Reworking a Nanobody Interface on the Acid Stress Protein IbaG

The target is the acid stress protein IbaG from Buchnera aphidicola; the sequence used here may be one domain of it.

Target sequence: MQLDKIQNTIKNQLNLKKVLISNHNNHFLITAIGNSFIGMNSLKRQKSIYKILMPYFLTKEIHAVQIQAYTVSEWDQKKFNEK

The binder is a nanobody, a single antibody domain that meets its target mainly through three loops, CDR1, CDR2 and CDR3. Its residues are numbered sequentially along the chain shown, not by an antibody scheme.

Starting nanobody sequence: DVQLVESGGGSVQAGGSLRLSCAASGKSIRNLLMGWFRQAPGKEREGVAAGFSIFGVSYYADSVKGRFTVSLDNAENTVYLQMNSLKPEDTALYYCAAGGGFALSRHKNEANLYWGQGTQVTVSS

Modelled complex:
Amino acid sequence: MQLDKIQNTIKNQLNLKKVLISNHNNHFLITAIGNSFIGMNSLKRQKSIYKILMPYFLTKEIHAVQIQAYTVSEWDQKKFNEK
Amino acid sequence: DVQLVESGGGSVQAGGSLRLSCAASGKSIRNLLMGWFRQAPGKEREGVAAGFSIFGVSYYADSVKGRFTVSLDNAENTVYLQMNSLKPEDTALYYCAAGGGFALSRHKNEANLYWGQGTQVTVSS
Repeated sequence: MQLDKIQNTIKNQLNLKKVLISNHNNHFLITAIGNSFIGMNSLKRQKSIYKILMPYFLTKEIHAVQIQAYTVSEWDQKKFNEK
Repeated sequence: DVQLVESGGGSVQAGGSLRLSCAASGKSIRNLLMGWFRQAPGKEREGVAAGFSIFGVSYYADSVKGRFTVSLDNAENTVYLQMNSLKPEDTALYYCAAGGGFALSRHKNEANLYWGQGTQVTVSS
């Protein structure tokens, strides 16, 4: 599986600042950061990403995912609070 | 642990229609990525259609787009595949599959697809 390709696809299609994909114990965590999410609740943000991921489910490249979607300011606040 | 049982397969002439059902138990399909896959003899299993009820999204392989429709019935916990304008190349064993759920916890160590036993679809020319 080419995670970098999936990262770039999500980033480019949603015009995001940053997309990170990690695999922890067979759970794929996708962290997506960008101001395209402003005005969207969590469900809408996740929907926009799942629409892009559906082809990868049909190729069986993705089985289970967890999505964390942030605006830039939400991400900066999260990183500040983790200090 | 979700259990999936497919039904509705059979034999039909080219141009005909069939509707497959996938009854799920153990977990609600509302929060699951659900899919239909098929395997013809001597070929790899391939994805046909997918749906994710909570997000209201669906996706189709190019070979079936416009002819097949996936739908999800949360009340019956059942996924359907309406197959129209069937062709001999649609002949295959059709499987229902369930993937990872919405808001999946880090408590689970495995991200496996769950599969049914399959239902045979045969399209004669």

Every structure and every outcome described here is computed; nothing has been measured at the bench.

In the starting model, the nanobody sits against a largely helical face of the target. Target residues Leu43, Met54, Pro55, Phe57 and Leu58 offer nonpolar surface, while Lys47, Lys51 and Lys60 bring positive charge. CDR2 supplies much of the contact: binder Phe55 covers Leu43, Gln46, Lys47 and Tyr50, and binder Tyr59 rests on Met54, Pro55 and Leu58. Leu33 in CDR1 meets Met54 and Phe57. CDR3 adds Phe102 against Leu43 and Gln46, Leu113 against Phe57, Lys60 and His63, and backbone hydrogen bonds from Gly100 and Ala111 to His63. Each trial below alters the best design so far, called the incumbent, and is compared with it.

The first trial makes two changes in CDR3, Phe102 to Met and Leu113 to Phe. Predicted binding is essentially unchanged, and the incumbent stays. Phe102 begins against target Leu43 and Gln46; Met102 has only marginal contact, with Gln46, Tyr50 and Val65. Phe113 keeps all three of leucine's partners, Phe57, Lys60 and His63. One nonpolar side chain replaces another at both positions, which may be why so little shifts.

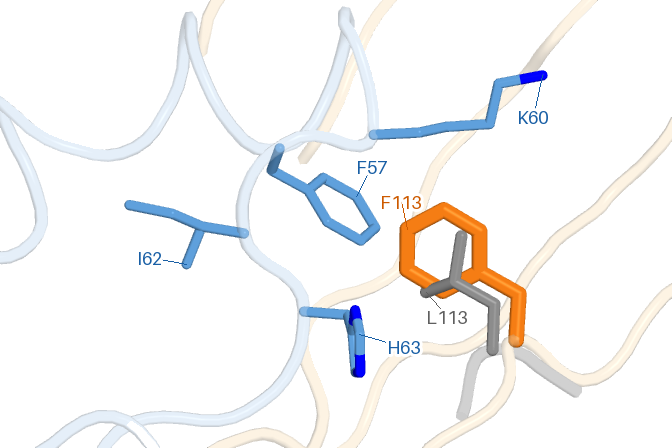
Leu113 to Phe near target Phe57, Lys60, Ile62 and His63, with the old side chain in gray, the new one in orange and the target's residues in blue. These views use one predicted model apiece and draw its polar contacts as dashes; a bond that most other predictions lack is treated as absent in the text.

The second trial changes Asn109 to His, also in CDR3. The design ranks about level with the incumbent, which is kept. Asn109 has no steady contact with the target, and neither does His109. Exchanging one polar side chain for another that also lacks a partner gives the prediction little to respond to.

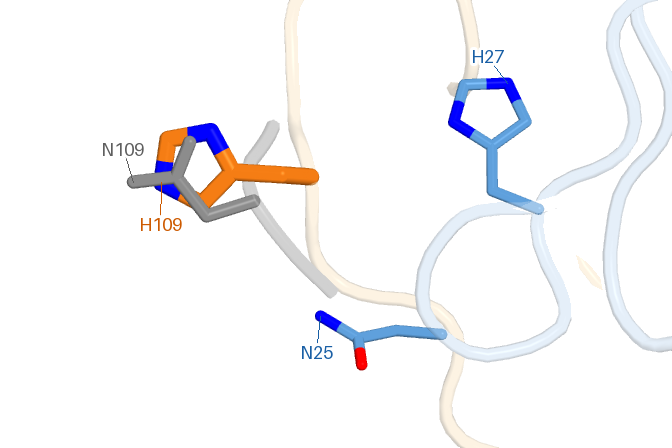
Asn109 to His, with target residues Asn25 and His27 drawn.

The third trial pairs Asn109 to Ser with Ala111 to Gly, two changes in the same loop. By the score it neither gains nor loses, so the incumbent remains. Ser109 comes only marginally near target His27 and Ala64. At position 111 the backbone hydrogen bond moves from His63 to His27. One backbone bond is traded for another, which fits the level result.

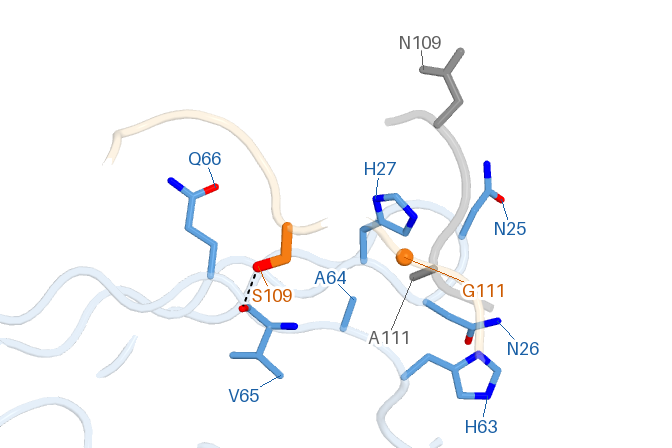
Asn109 to Ser and Ala111 to Gly, beside target residues Asn25, Asn26, His27, His63, Ala64, Val65 and Gln66.

The fourth trial returns to position 109 with a larger side chain, Asn109 to Tyr. Predicted affinity neither rises nor falls appreciably, and the incumbent stands. Despite its size, Tyr109 makes only slight contact with target His27. An aromatic ring probably adds little where it finds so little surface to cover.

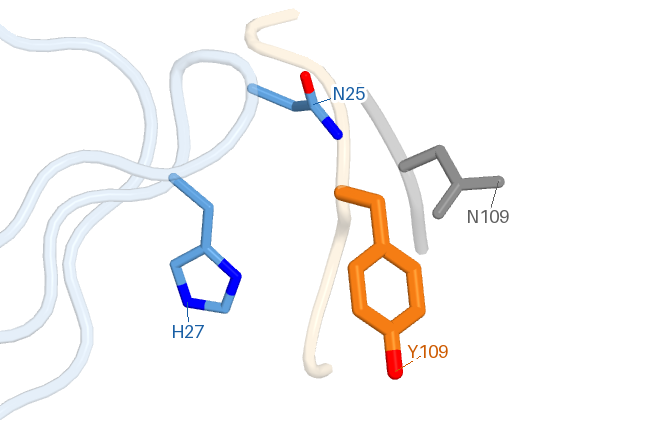
Asn109 to Tyr, with target residues Asn25 and His27 drawn.

The fifth trial changes Phe102 to Val and nothing else. Computed binding holds steady, with no change of incumbent. Valine is much smaller than phenylalanine and loses steady contact with target Leu43 and Gln46. Elsewhere, binder Ile54 in CDR2 gains a contact with Leu43, which may offset part of that loss.

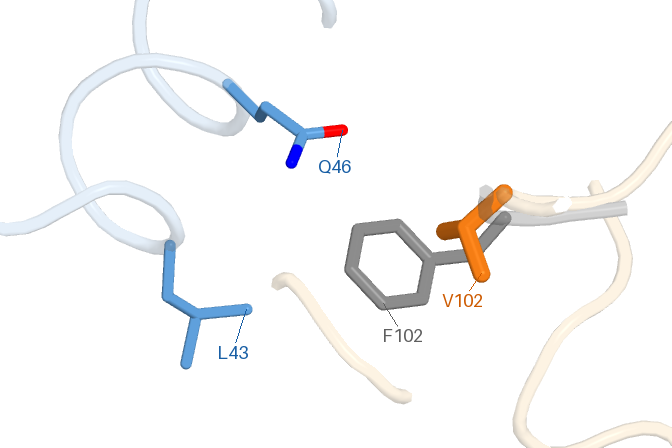
Phe102 to Val beside target residues Leu43 and Gln46.

The sixth trial combines Tyr59 to Glu in CDR2 with Gly100 to His in CDR3. It ranks far worse, and the incumbent is retained. Tyr59 had rested on target Met54, Pro55 and Leu58, and Gly100 had shared a backbone hydrogen bond with His63. The model of the variant is too uncertain to say what replaces them. A negative charge facing that nonpolar surface is a plausible cost, but the trial cannot separate it from the effect of His100.

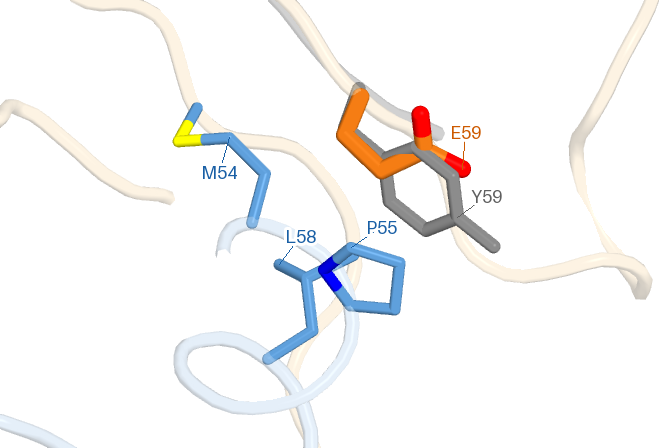
Tyr59 to Glu against target residues Met54, Pro55 and Leu58.

The seventh trial makes two CDR3 changes, Gly99 to Met and Asn109 to Pro. The design is superior by the score and becomes the new incumbent. Gly99 had only slight contact with target Phe57 and His63; Met99 lies firmly against Phe57, and its backbone forms a hydrogen bond with Ala64. Pro109 gains contact with Gln66. There are losses too: Ala50 no longer meets Phe57, and the backbone bonds from Gly100 and Ala111 to His63 disappear. The added nonpolar contact at Phe57 may outweigh them, though the two changes are never tested apart.

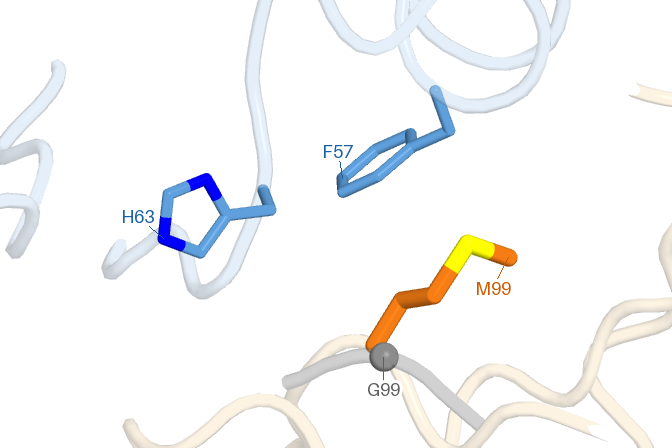
Gly99 to Met near target residues Phe57 and His63.

The eighth trial, built on that design, changes Gly51 to Lys and Tyr59 to Leu, both in CDR2. Predicted binding is greatly reduced, so the incumbent is unchanged. Leu59 still reaches Met54, Pro55 and Leu58, and Lys51 of the binder, like the glycine before it, only grazes Met54. Ile54 gains contact with Leu43, while the backbone bond from Met99 to Ala64 is lost. These contacts do not account for so large a drop; an extra positive charge near a lysine-rich face is one possible contributor.

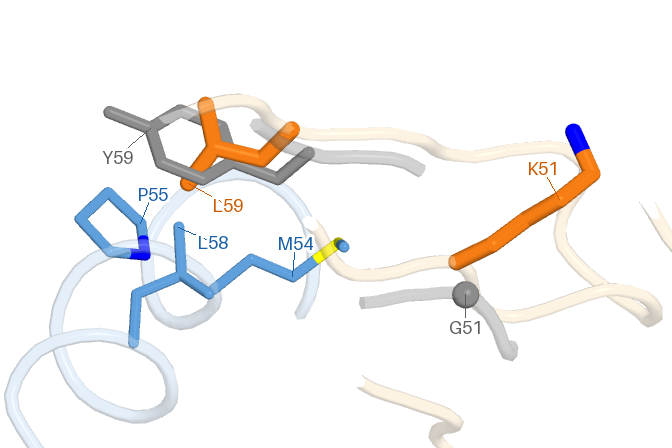
Tyr59 to Leu and Gly51 to Lys, with target residues Met54, Pro55 and Leu58 drawn.

The ninth trial joins Tyr59 to Phe with Gly101 to Ser in CDR3. It is inferior by the score, and the incumbent holds. Phe59 keeps tyrosine's three nonpolar partners, and Ser101 retains a slight contact with Tyr50 but not the one with Val65. The Met99 backbone bond to Ala64 is again absent. Phenylalanine lacks tyrosine's hydroxyl group, which might matter here, but the serine change could equally be responsible.

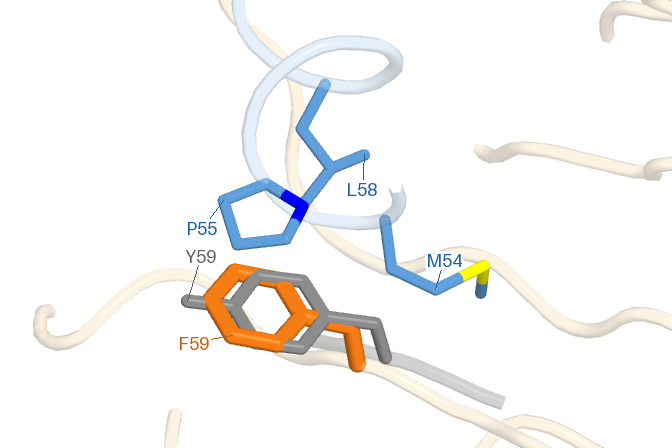
Tyr59 to Phe against target residues Met54, Pro55 and Leu58.

The tenth trial changes Ala50 to Leu and Ser58 to Gly, again in CDR2. Computed binding goes up, and this design becomes the incumbent. Ala50 had met only Leu58; Leu50 covers Met54, Phe57 and Leu58. Gly58 gives up a slight contact with Met54. The Gly100 backbone bond with His63 returns, and new backbone bonds run from Gly101 to Tyr50 and from Ala103 to Gln46. In exchange, Phe37 loses Leu58 and Met99 loses its bond with Ala64. The larger nonpolar side chain at position 50 is a likely contributor, though the glycine change is not isolated.

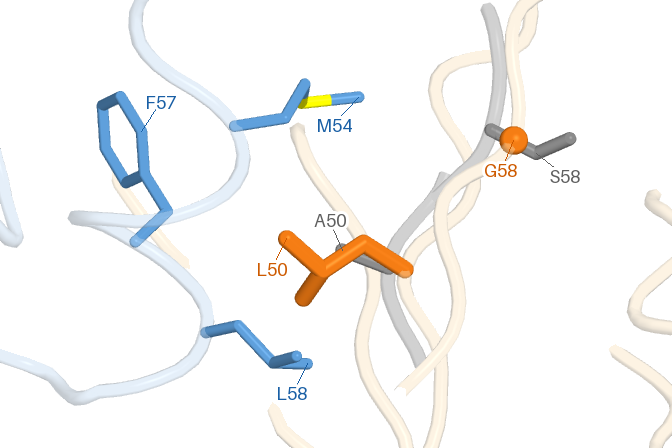
Ala50 to Leu and Ser58 to Gly, with target residues Met54, Phe57 and Leu58 drawn.

The eleventh trial pairs Leu33 to Ile in CDR1 with Tyr59 to Glu. The result ranks far worse than the incumbent, which is kept. In the incumbent, Leu33 touches Met54 and Phe57, and Tyr59 covers Met54, Pro55 and Leu58. The variant's placement is not predicted reliably, so its new contacts cannot be read. Leucine and isoleucine are similar in size and polarity, so the charge at position 59 is the more natural suspect, though not a proven one.

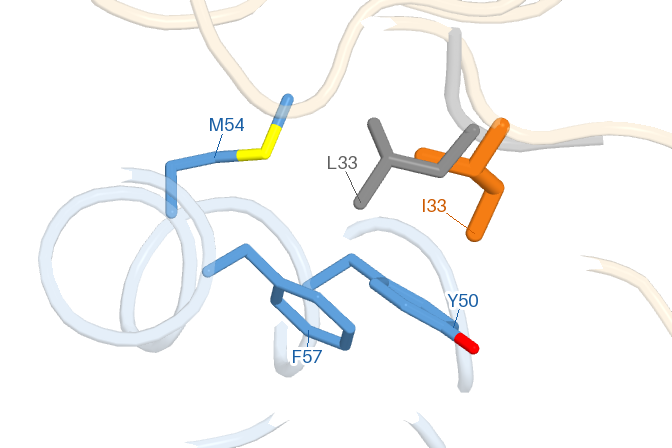
Leu33 to Ile, with the variant laid onto the earlier design's pose beside target Tyr50, Met54 and Phe57.

The twelfth trial makes one change, Gly101 to Ile. Predicted affinity falls, and the incumbent survives. The backbone hydrogen bond from Gly101 to Tyr50 is gone, leaving Ile101 with slight contacts to Tyr50 and Val65. Met99 gains His63, but Val57 loses Lys51 and Phe102 loses Gln46. The bulk of isoleucine, where glycine has no side chain, may disturb the close fit of this loop.

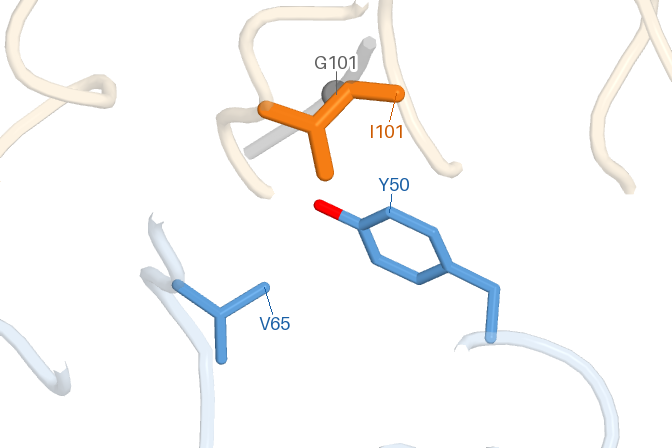
Gly101 to Ile near target residues Tyr50 and Val65.

The thirteenth trial changes Val57 to Leu in CDR2, alone. The design ranks better and becomes the incumbent. Val57 had met Lys51 and Met54; Leu57 meets Lys47, Tyr50 and Lys51. Leu33 loses its contact with Met54, and Ala103 loses its backbone bond to Gln46. Leucine's extra size probably helps it cover more of this surface, including the nonpolar parts of the lysine side chains.

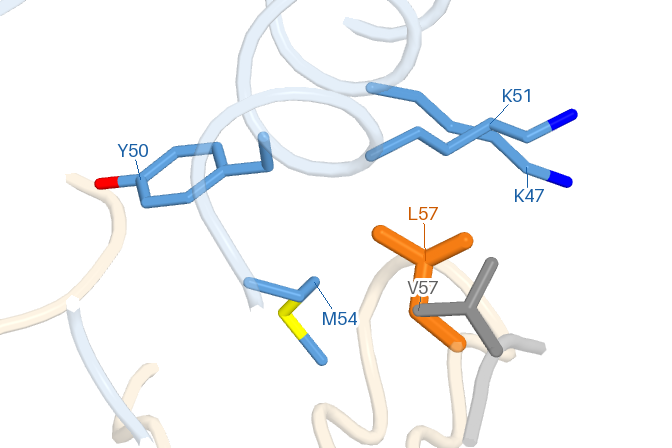
Val57 to Leu among target residues Lys47, Tyr50, Lys51 and Met54.

The fourteenth trial brings together Leu33 to Phe and Gly100 to Ser. Predicted binding drops sharply, and the incumbent stays in place. Phe33 reaches Tyr50, Met54 and Phe57, more than Leu33 did, yet Ser100 has no steady contact and the backbone bond with His63 is lost. Gly101 also loses its bond to Tyr50, and Phe102 shifts from Leu43 and Gln46 to Tyr50. The larger ring may force this rearrangement, but Ser100 may contribute as much.

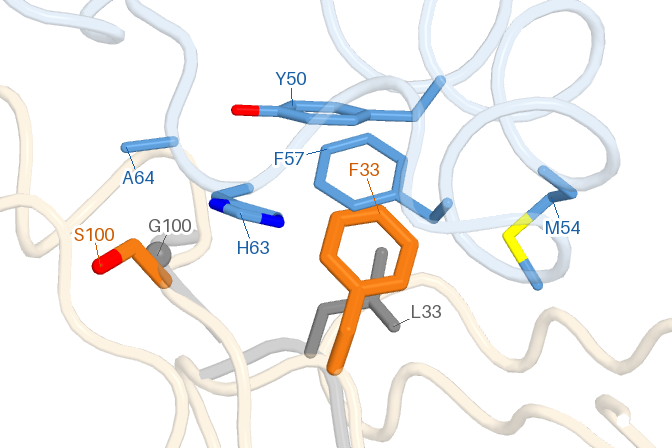
Leu33 to Phe and Gly100 to Ser, with target residues Tyr50, Met54, Phe57, His63 and Ala64 drawn.

The fifteenth trial changes Leu57 to His, by itself. It falls far behind the incumbent, which is not replaced. His57 has no steady contact, where Leu57 had met Lys47, Tyr50 and Lys51. Neighbouring Phe55 also loses Leu43, Gln46 and its backbone bond to Lys47. A polar ring seems a poor substitute for leucine's nonpolar side chain here.

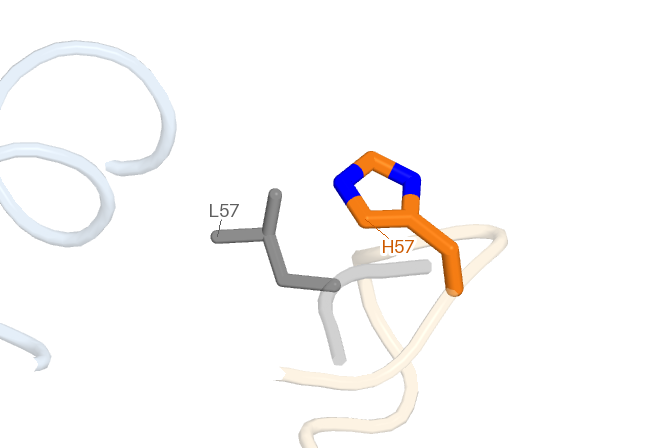
Leu57 to His, with the old binder laid onto the new pose and no target residue close enough to be drawn.

The sixteenth trial combines Phe52 to Leu in CDR2 with Gly100 to Lys in CDR3. By the score it is far inferior, leaving the incumbent as it was. Leu52 still meets Tyr50, but Lys100 has no steady contact and the backbone bond with His63 is missing. Gly101 exchanges its bond to Tyr50 for one with Val65, and Phe102 again leaves Leu43 and Gln46 for Tyr50. A long, charged side chain in place of glycine may unsettle the loop, although the Phe52 change is not excluded.

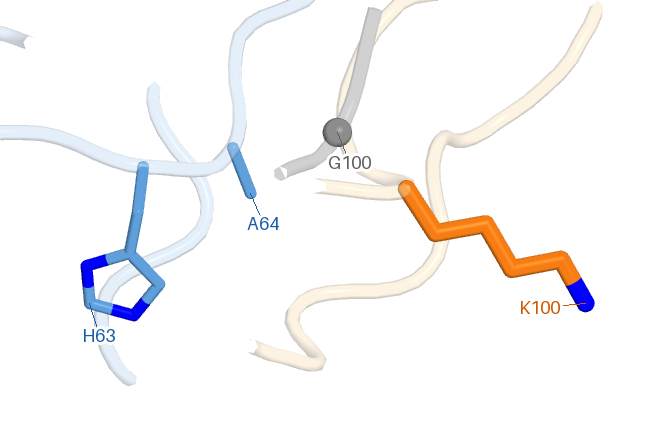
Gly100 to Lys near target residues His63 and Ala64.

The best design overall is therefore the one from the thirteenth trial, carrying Gly99 to Met, Asn109 to Pro, Ala50 to Leu, Ser58 to Gly and Val57 to Leu. It ranks far better than the starting nanobody, and its predicted interface is confident.

Final nanobody sequence: DVQLVESGGGSVQAGGSLRLSCAASGKSIRNLLMGWFRQAPGKEREGVALGFSIFGLGYYADSVKGRFTVSLDNAENTVYLQMNSLKPEDTALYYCAAMGGFALSRHKPEANLYWGQGTQVTVSS

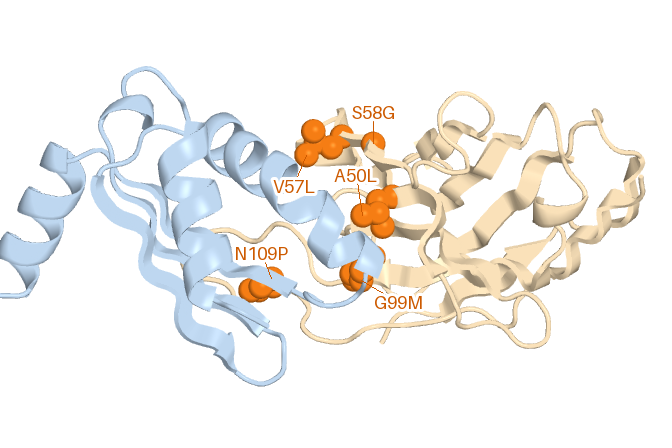
The whole final complex, with the target in pale blue, the binder in pale orange and the side chains that differ from the start as orange spheres.

What the predictions favor on this target is a well-fitted nonpolar surface from CDR2, supported by a compact CDR3. Position 57 gives the clearest lesson, since it was changed alone both times: leucine is favored over valine, and histidine is strongly disfavored. Leucine at position 50 and methionine at 99 extend contact around target Met54, Phe57 and Leu58, but each arrived with a partner change, so its own share is unknown. Tyr59 is best kept: glutamate, leucine and phenylalanine all rank worse there, though always alongside another change. Leu33 and Phe52 also look worth keeping, on similarly mixed evidence.

In CDR3, glycine is favored at position 101, where isoleucine alone lowers the ranking. Glycine at 100 also looks prudent, as histidine, serine and lysine all appear in much worse designs, each with a partner. Position 102 seems tolerant in the starting design, where valine alone makes no clear difference. Position 109 accepts several side chains without clear effect, and proline appears there only alongside Met99. Above all, the predictions advise against placing charged or polar side chains where the binder meets the nonpolar helical face, and against adding bulk to the glycines of CDR3 without testing each change alone.